Side-chain replacements in a minibinder against a bacterial BON domain-containing protein

The target, a bacterial BON domain-containing protein or one domain of it: MDQSNDPADVEMTRKIRDAITSSEGLSVNARNVKVITQGGSVVLRGPVESEQEKQTIESIARNAAGGGRVDNQLEVAPGT

The starting binder, 74 residues long: SGEEESEEEIKLQNKFIVLLAKYGISPETVEKILKKLKKKFKKGKAKKLIKMLKGAKSKEEALKIVKKHIKKAQ

Here is the predicted structure of the unmutated complex.
């Protein structure tokens, strides 16, 4: 899935990234995850340090998507 | 209608989400909790709930605080 140029999708990406980067206790990798939006659906990609971080980011994305699809492709990859 | 989702309310919702997730509450459960609180999650009540959650020492205690708050909101 590629990032849509639709203003609503672009704004959703910004909201999710802002929420992730402003959150306390997330690792550097978690703050650098890729967020891709298209047609109100969200895809999450990149390494995270734990299953807890993976679930935390999914929760943030689900709230922003307002019932839209969230495809969590984050990979737990220690030390990267 | 007169409902307004300000940037401040969105930031408080996100802070709440992060706290619940830190206690190991699943994304599906977090979403259900927020749907039940949605109309009552104004900035004053949200700040109070977040403050109480920061004082919780376990997942069980956090869920107890949330359940009590949902019950009052009904």
């Amino acid at each position: 899935m590629d990032q849509s140029n639709d203003p609503a999708d672009v704004e959703m990406t910004r909201k999710i990234r802002d929420a992730i980067t402003s959150s306390e206790g997330l690792s550097v990798n978690a703050r650098n995850v890729k967020v891709i939006t298209q047609g109100g659906s969200v895809v999450l990609r990149g390494p995270v340090e734990s299953e807890q971080e993976k679930q935390t980011i999914e929760s943030i994305a689900r709230n922003a998507a307002g019932g839209g699809r969230v495809d969590n492709q984050l990979e737990v990859a220690p030390g990267t | 209608s007169g409902e307004e989702e300000s940037e401040e309310e969105i930031k408080l919702q996100n802070k709440f989400i992060v706290l619940l997730a830190k206690y190991g509450i699943s994304p599906e459960t977090v979403e259900k909790i927020l749907k039940k609180l949605k109309k009552k999650f104004k900035k004053g009540k949200a700040k109070k709930l977040i403050k109480m959650l920061k004082g919780a020492k376990s997942k069980e205690e956090a869920l107890k605080i949330v359940k009590k708050h949902i019950k009052k909101a009904q």

The site is mostly helical, with Ala19 of the target beside a stretch running from Gln52 to Asn63. On the binder's first helix, Gln13 hydrogen-bonds to target Asn63, Asn14 rests on target Ala19, and Ile17 lies against target Ser59, Ile60 and Asn63. Binder Ala21 meets target Thr56, and binder Lys22 makes a backbone hydrogen bond with target Gln52. On the second helix, Pro27 sits against target Gln55, Glu58 and Ser59, Val30 touches target Ser59, Glu31 forms a salt bridge with target Arg62, and Leu34 leans on target Asn63.

All structures and binding effects here are computed, and only experiments could confirm them. Each trial alters the current lead, the best binder so far, and is compared with it.

1. With p.Pro27Val, the binder comes out behind in the prediction. Proline reaches target Gln55, Glu58 and Ser59, whereas valine keeps only Gln55. Binder Ile17, Ala21 and Leu34 also lose packing, and new contacts around binder Ile10 and Lys11 apparently fail to compensate. Proline stays.

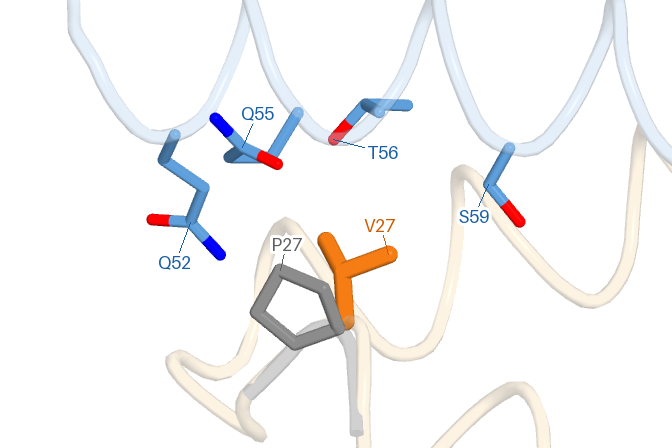
p.Pro27Val near target Gln52, Gln55, Thr56 and Ser59, with the old binder laid onto the new pose, the old side chain gray, the new one orange and target residues blue. Here and below, any dashes link polar atoms that lie close in one sampled model; the description keeps to bonds found in a majority of the models.

2. The replacement p.Lys22Arg leaves the prediction about level. The backbone hydrogen bond to target Gln52 gives way to a glancing contact, which suggests that this bond contributes little. The current lead keeps lysine.

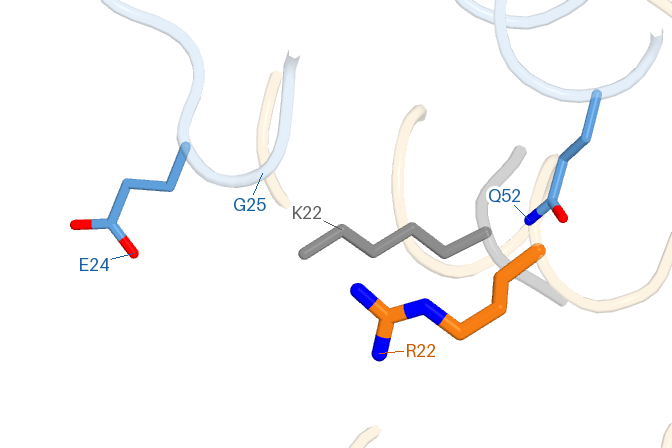
p.Lys22Arg with target Glu24, Gly25 and Gln52.

3. Together, p.Lys11Ile and p.Pro27Ile come out far behind in the prediction. Binder Lys11 has no steady contact to lose, while Pro27 sits in the interface. The variant cannot be placed on the target with confidence, so new contacts offer no explanation. Both replacements are dropped.

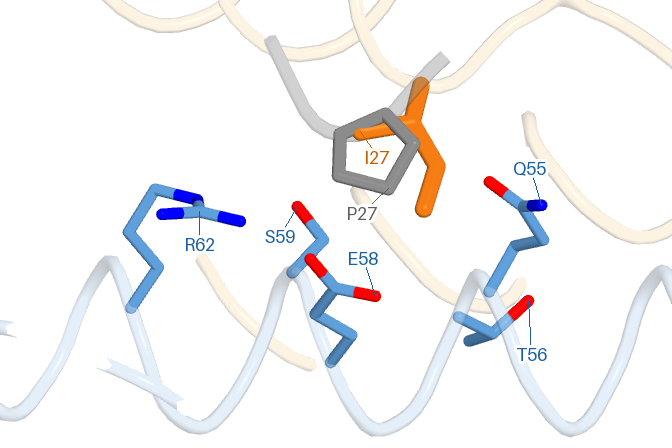
p.Pro27Ile with target Gln55, Thr56, Glu58, Ser59 and Arg62.

4. Predicted binding is essentially unchanged by p.Lys11Arg. Both side chains are long and positive, and neither engages the target steadily. Lysine remains.

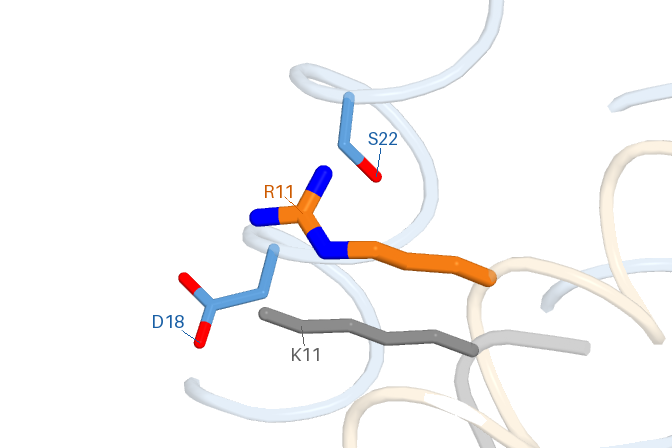
p.Lys11Arg with target Asp18 and Ser22.

5. Combining p.Val18Pro with p.Glu31Arg puts the binder far behind in the prediction, with no reliable pose. Binder Val18 only grazes target Ser23, Glu24, Thr56 and Ile60, but proline within a helix removes a backbone hydrogen bond and can kink it. Arginine at 31 would trade the salt bridge with target Arg62 for repulsion. Either could be responsible, and neither is kept.

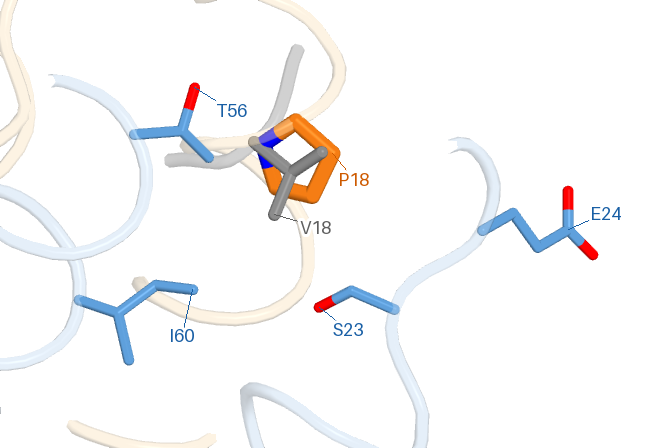
p.Val18Pro near target Ser23, Glu24, Thr56 and Ile60, with the variant laid onto the earlier design's pose.

6. The p.Pro27Leu variant falls behind the current lead in the prediction. Leucine holds target Ser59 but lets go of Gln55 and Glu58. Binder Glu7 gains a salt bridge with target Arg14, at the price of approaching the acidic target residues Glu11 and Asp18. The compact proline ring seems to fit better than a longer hydrophobic chain, and it is retained.

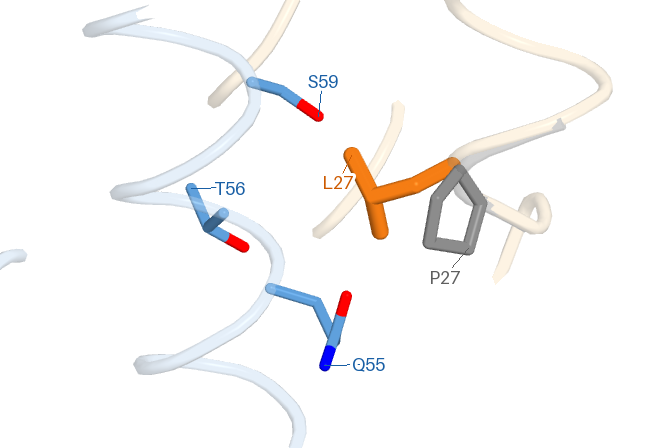
p.Pro27Leu near target Gln55, Thr56 and Ser59, with the old binder laid onto the new pose.

7. On its own, p.Lys11Ile comes out about even in the prediction. Like lysine, isoleucine finds no steady partner on the target, and it is not adopted. Its tolerance here points to isoleucine at 27, alone or in combination, as the difficulty in trial 3.

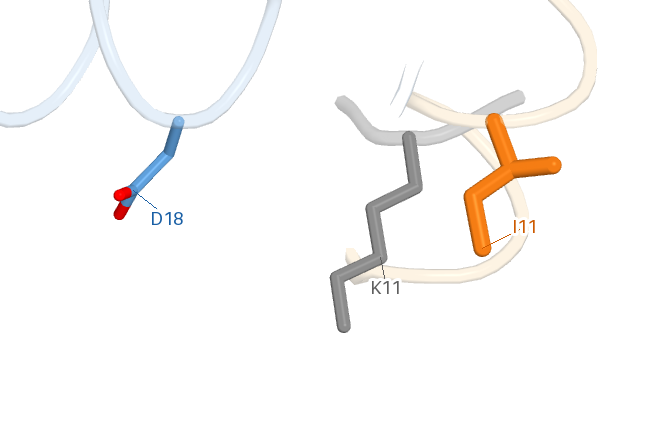
p.Lys11Ile with target Asp18.

8. The pair p.Lys11Val and p.Ala21Leu comes out behind in the prediction. Val11 merely brushes target Ser22. Leu21 keeps alanine's contact with target Thr56 and adds a backbone hydrogen bond with Gln52, while binder Asn14 gains one to the backbone of target Ala19. However, binder Pro27 loses target Glu58, and the salt bridge from binder Glu31 to target Arg62 breaks. Leucine's bulk may unseat the second helix, though the replacements are not separated. Both are discarded.

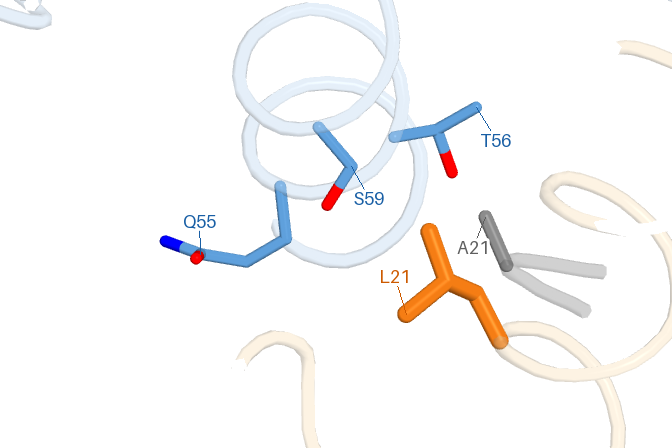
p.Ala21Leu with target Gln55, Thr56 and Ser59.

9. Little changes in the prediction with p.Ile10Val. Neither side chain touches the target consistently in this design, so removing a carbon presumably costs nothing at the interface. Isoleucine stays.

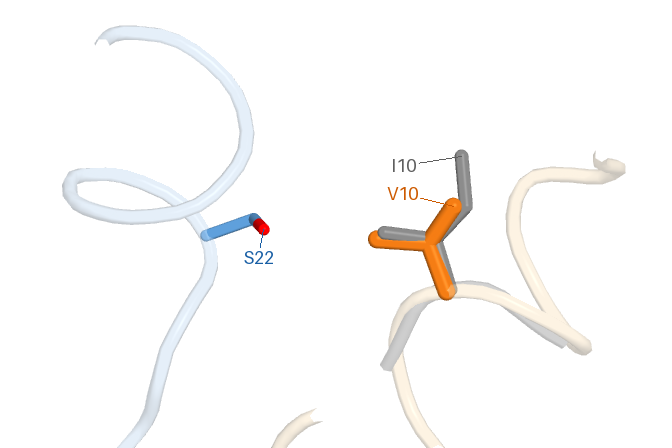
p.Ile10Val near target Ser22, with the old binder laid onto the new pose.

10. With p.Leu12Asp, the binder comes out ahead in the prediction. Neither leucine nor aspartate makes steady contact with the target, but nearby binder Asn14 gains a hydrogen bond to the backbone of target Ala19. The effect is presumably indirect, and the contacts do not show how it arises. The variant becomes the current lead.

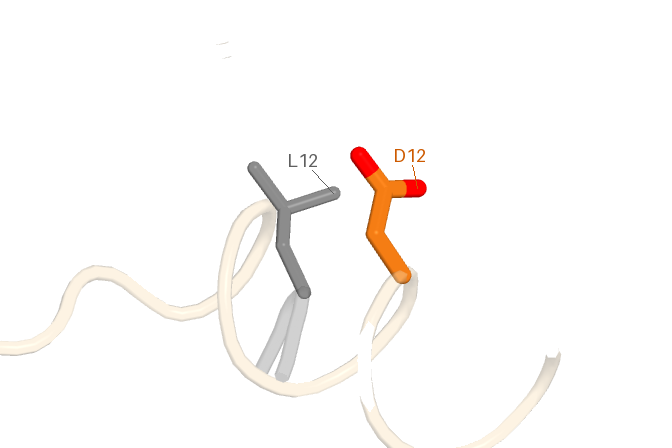
p.Leu12Asp, with no target residue close enough to be drawn.

11. The replacement p.Ala21Val moves ahead of the current lead in the prediction. Alanine touches only target Thr56, while valine's extra methyl groups also reach Gln52 and Gln55. Binder Ile10 now rests on target Ala19, although binder Val30 loosens from target Ser59. A short branched side chain plausibly fills the space against these polar residues' carbon atoms without needing as much room as leucine. Val21 is carried forward.

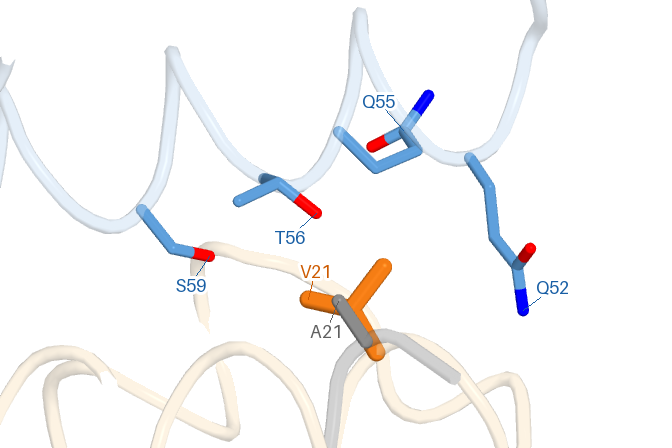
p.Ala21Val with target Gln52, Gln55, Thr56 and Ser59.

12. Introduced together, p.Gly2Asn and p.Val30Ile come out ahead in the prediction. Binder position 2 stays clear of the target before and after. At 30, the longer isoleucine settles onto target Ser59, which valine now only skims, while binder Val21 loses target Thr56. Closing that gap is a plausible explanation, but neither replacement is tested alone. Both enter the current lead.

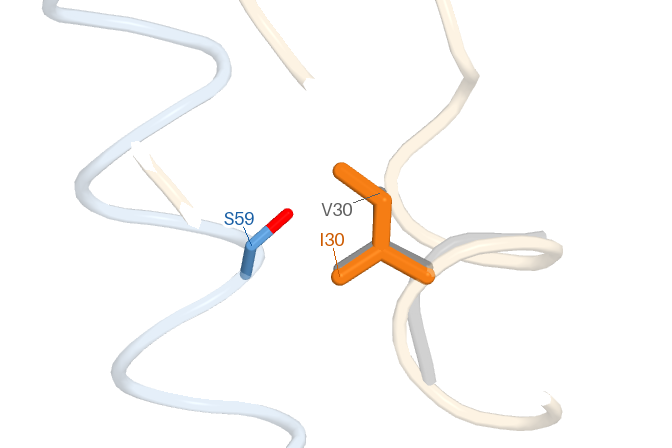
p.Val30Ile with target Ser59.

13. The prediction puts p.Pro27His with p.Glu28Arg far behind. Histidine hydrogen-bonds to target Glu58 and Arg62 but gives up proline's contacts with Gln55 and Ser59. In the current lead, binder Glu28 lies against target Arg62 and forms a salt bridge with it, despite the like charge of target Glu58 nearby. Arg28 makes no steady contact, and binder Glu31 loses its packing on target Arg62. The new hydrogen bonds seem a poor exchange, and the pair is dropped.

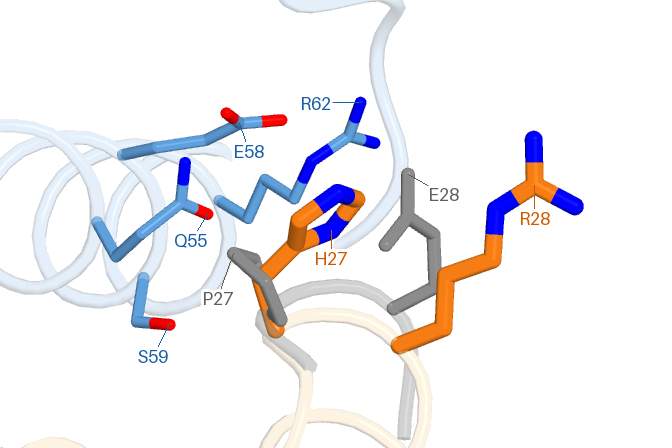
p.Pro27His and p.Glu28Arg with target Gln55, Glu58, Ser59 and Arg62.

14. With p.Ile30Gly, the design lands far behind in the prediction. The contact with target Ser59 disappears and the binder shifts: its Ile10 moves from target Ala19 to Ala64, and its Asn14 loses both the hydrogen bond to target Ala19 and the packing on Ser23. Glycine probably leaves a gap and also weakens the helix. Isoleucine is retained.

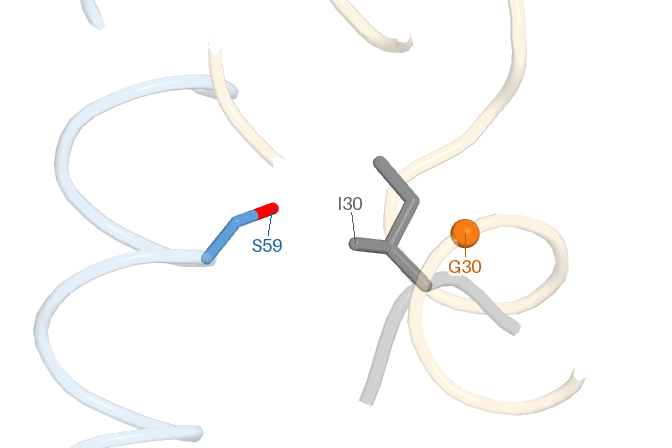
p.Ile30Gly with target Ser59.

15. The combination of p.Lys11Arg and p.Glu31Met runs about level in the prediction. Binder position 11 grazes target Ser22 either way. Methionine cannot form glutamate's salt bridge with target Arg62, but it spreads across Ser59, Arg62 and Asn63. Binder Pro27 loses target Ser59, and binder Glu28 draws away from target Glu58 and stops packing on Arg62. Broader packing may offset the lost charge pair. The current lead stands.

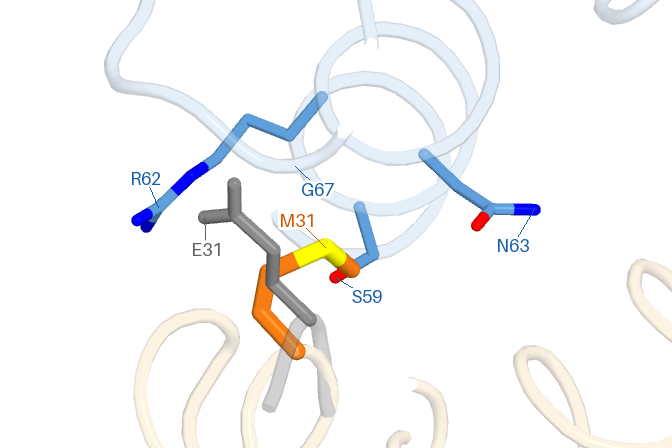
p.Glu31Met with target Ser59, Arg62, Asn63 and Gly67.

16. The replacement p.Pro27Lys comes out behind in the prediction. Lysine forms a salt bridge with target Glu58, but brings its positive charge near target Arg62 and abandons Gln55 and Ser59. Binder Glu28 also loses its salt bridge to target Arg62. With opposite charges side by side on the target, pairing with one apparently risks repelling the other. Proline stays.

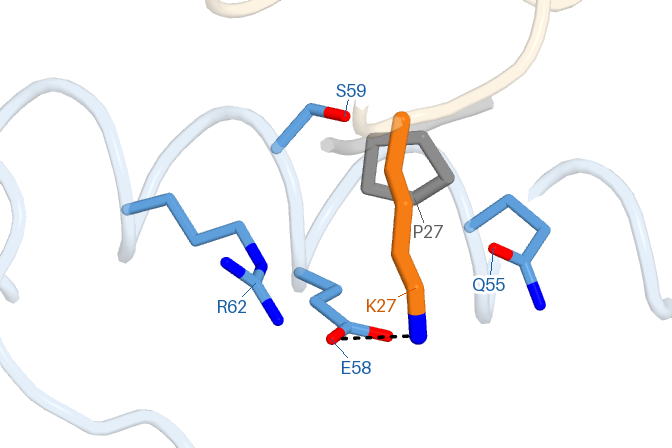
p.Pro27Lys with target Gln55, Glu58, Ser59 and Arg62.

17. Applied to the current lead, p.Pro27Val comes out about even in the prediction. Valine keeps target Gln55 and Glu58 and exchanges Ser59 for Arg62, while binder Ile30 loses target Ser59 and binder Glu28 stops packing on target Arg62. Valine covers more of this patch than in trial 1, which may explain why it is now tolerated. It is not adopted.

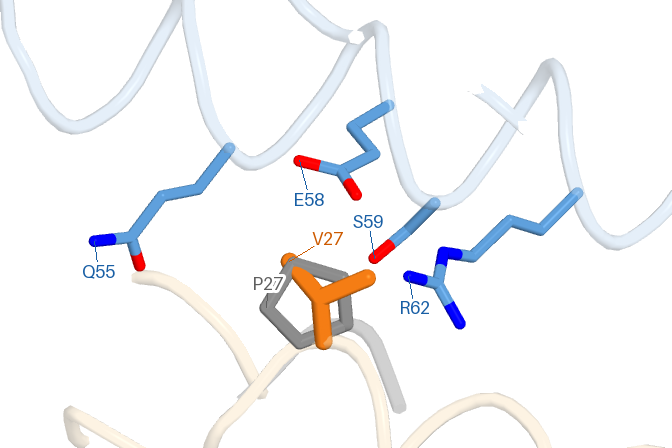
p.Pro27Val with target Gln55, Glu58, Ser59 and Arg62.

The best design overall comes from trial 12 and carries p.Gly2Asn, p.Leu12Asp, p.Ala21Val and p.Val30Ile. It comes out far ahead of the starting binder in the prediction, with a confidently modelled interface.

Its sequence: SNEEESEEEIKDQNKFIVLLVKYGISPETIEKILKKLKKKFKKGKAKKLIKMLKGAKSKEEALKIVKKHIKKAQ

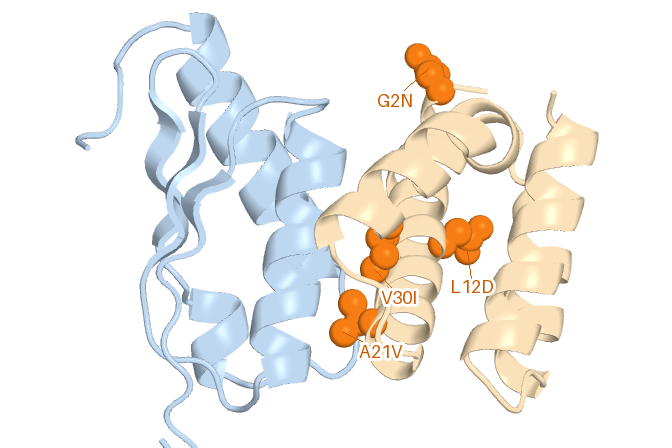
The final complex, with the target pale blue, the binder pale orange and side chains that differ from the start shown as orange spheres.

For this target, the predictions favor modestly sized hydrophobic side chains fitted against a largely polar helix. Binder Ile17 covers target Thr56, Ser59 and Ile60, and binder Leu34 meets target Asn63, though neither is varied here. Position 21 does best with valine against target Gln52 and Gln55. Position 30 appears to need enough bulk to reach target Ser59, as isoleucine does. Nothing tried improves on proline at 27, over target Gln55, Glu58 and Ser59, although valine matches it in the improved design.

Polar contacts surround this packing. Binder Gln13 hydrogen-bonds to target Asn63, and binder Asn14 to the backbone of target Ala19, on which binder Ile10 also rests. Binder Glu28 and Glu31 pair with target Arg62, though methionine at 31 is tolerated alongside arginine at 11. Positions 11 and 22 accept conservative replacements, and aspartate is favored over leucine at 12 without touching the target.

The predictions argue against glycine at 30 and long side chains at 27. Proline at 18, leucine at 21 and arginine at 28 or 31 are also suspect, though each appears only with another replacement. Above all, they favor preserving the fit of both helices, since a new hydrogen bond or salt bridge repeatedly fails to make up for contacts lost around it.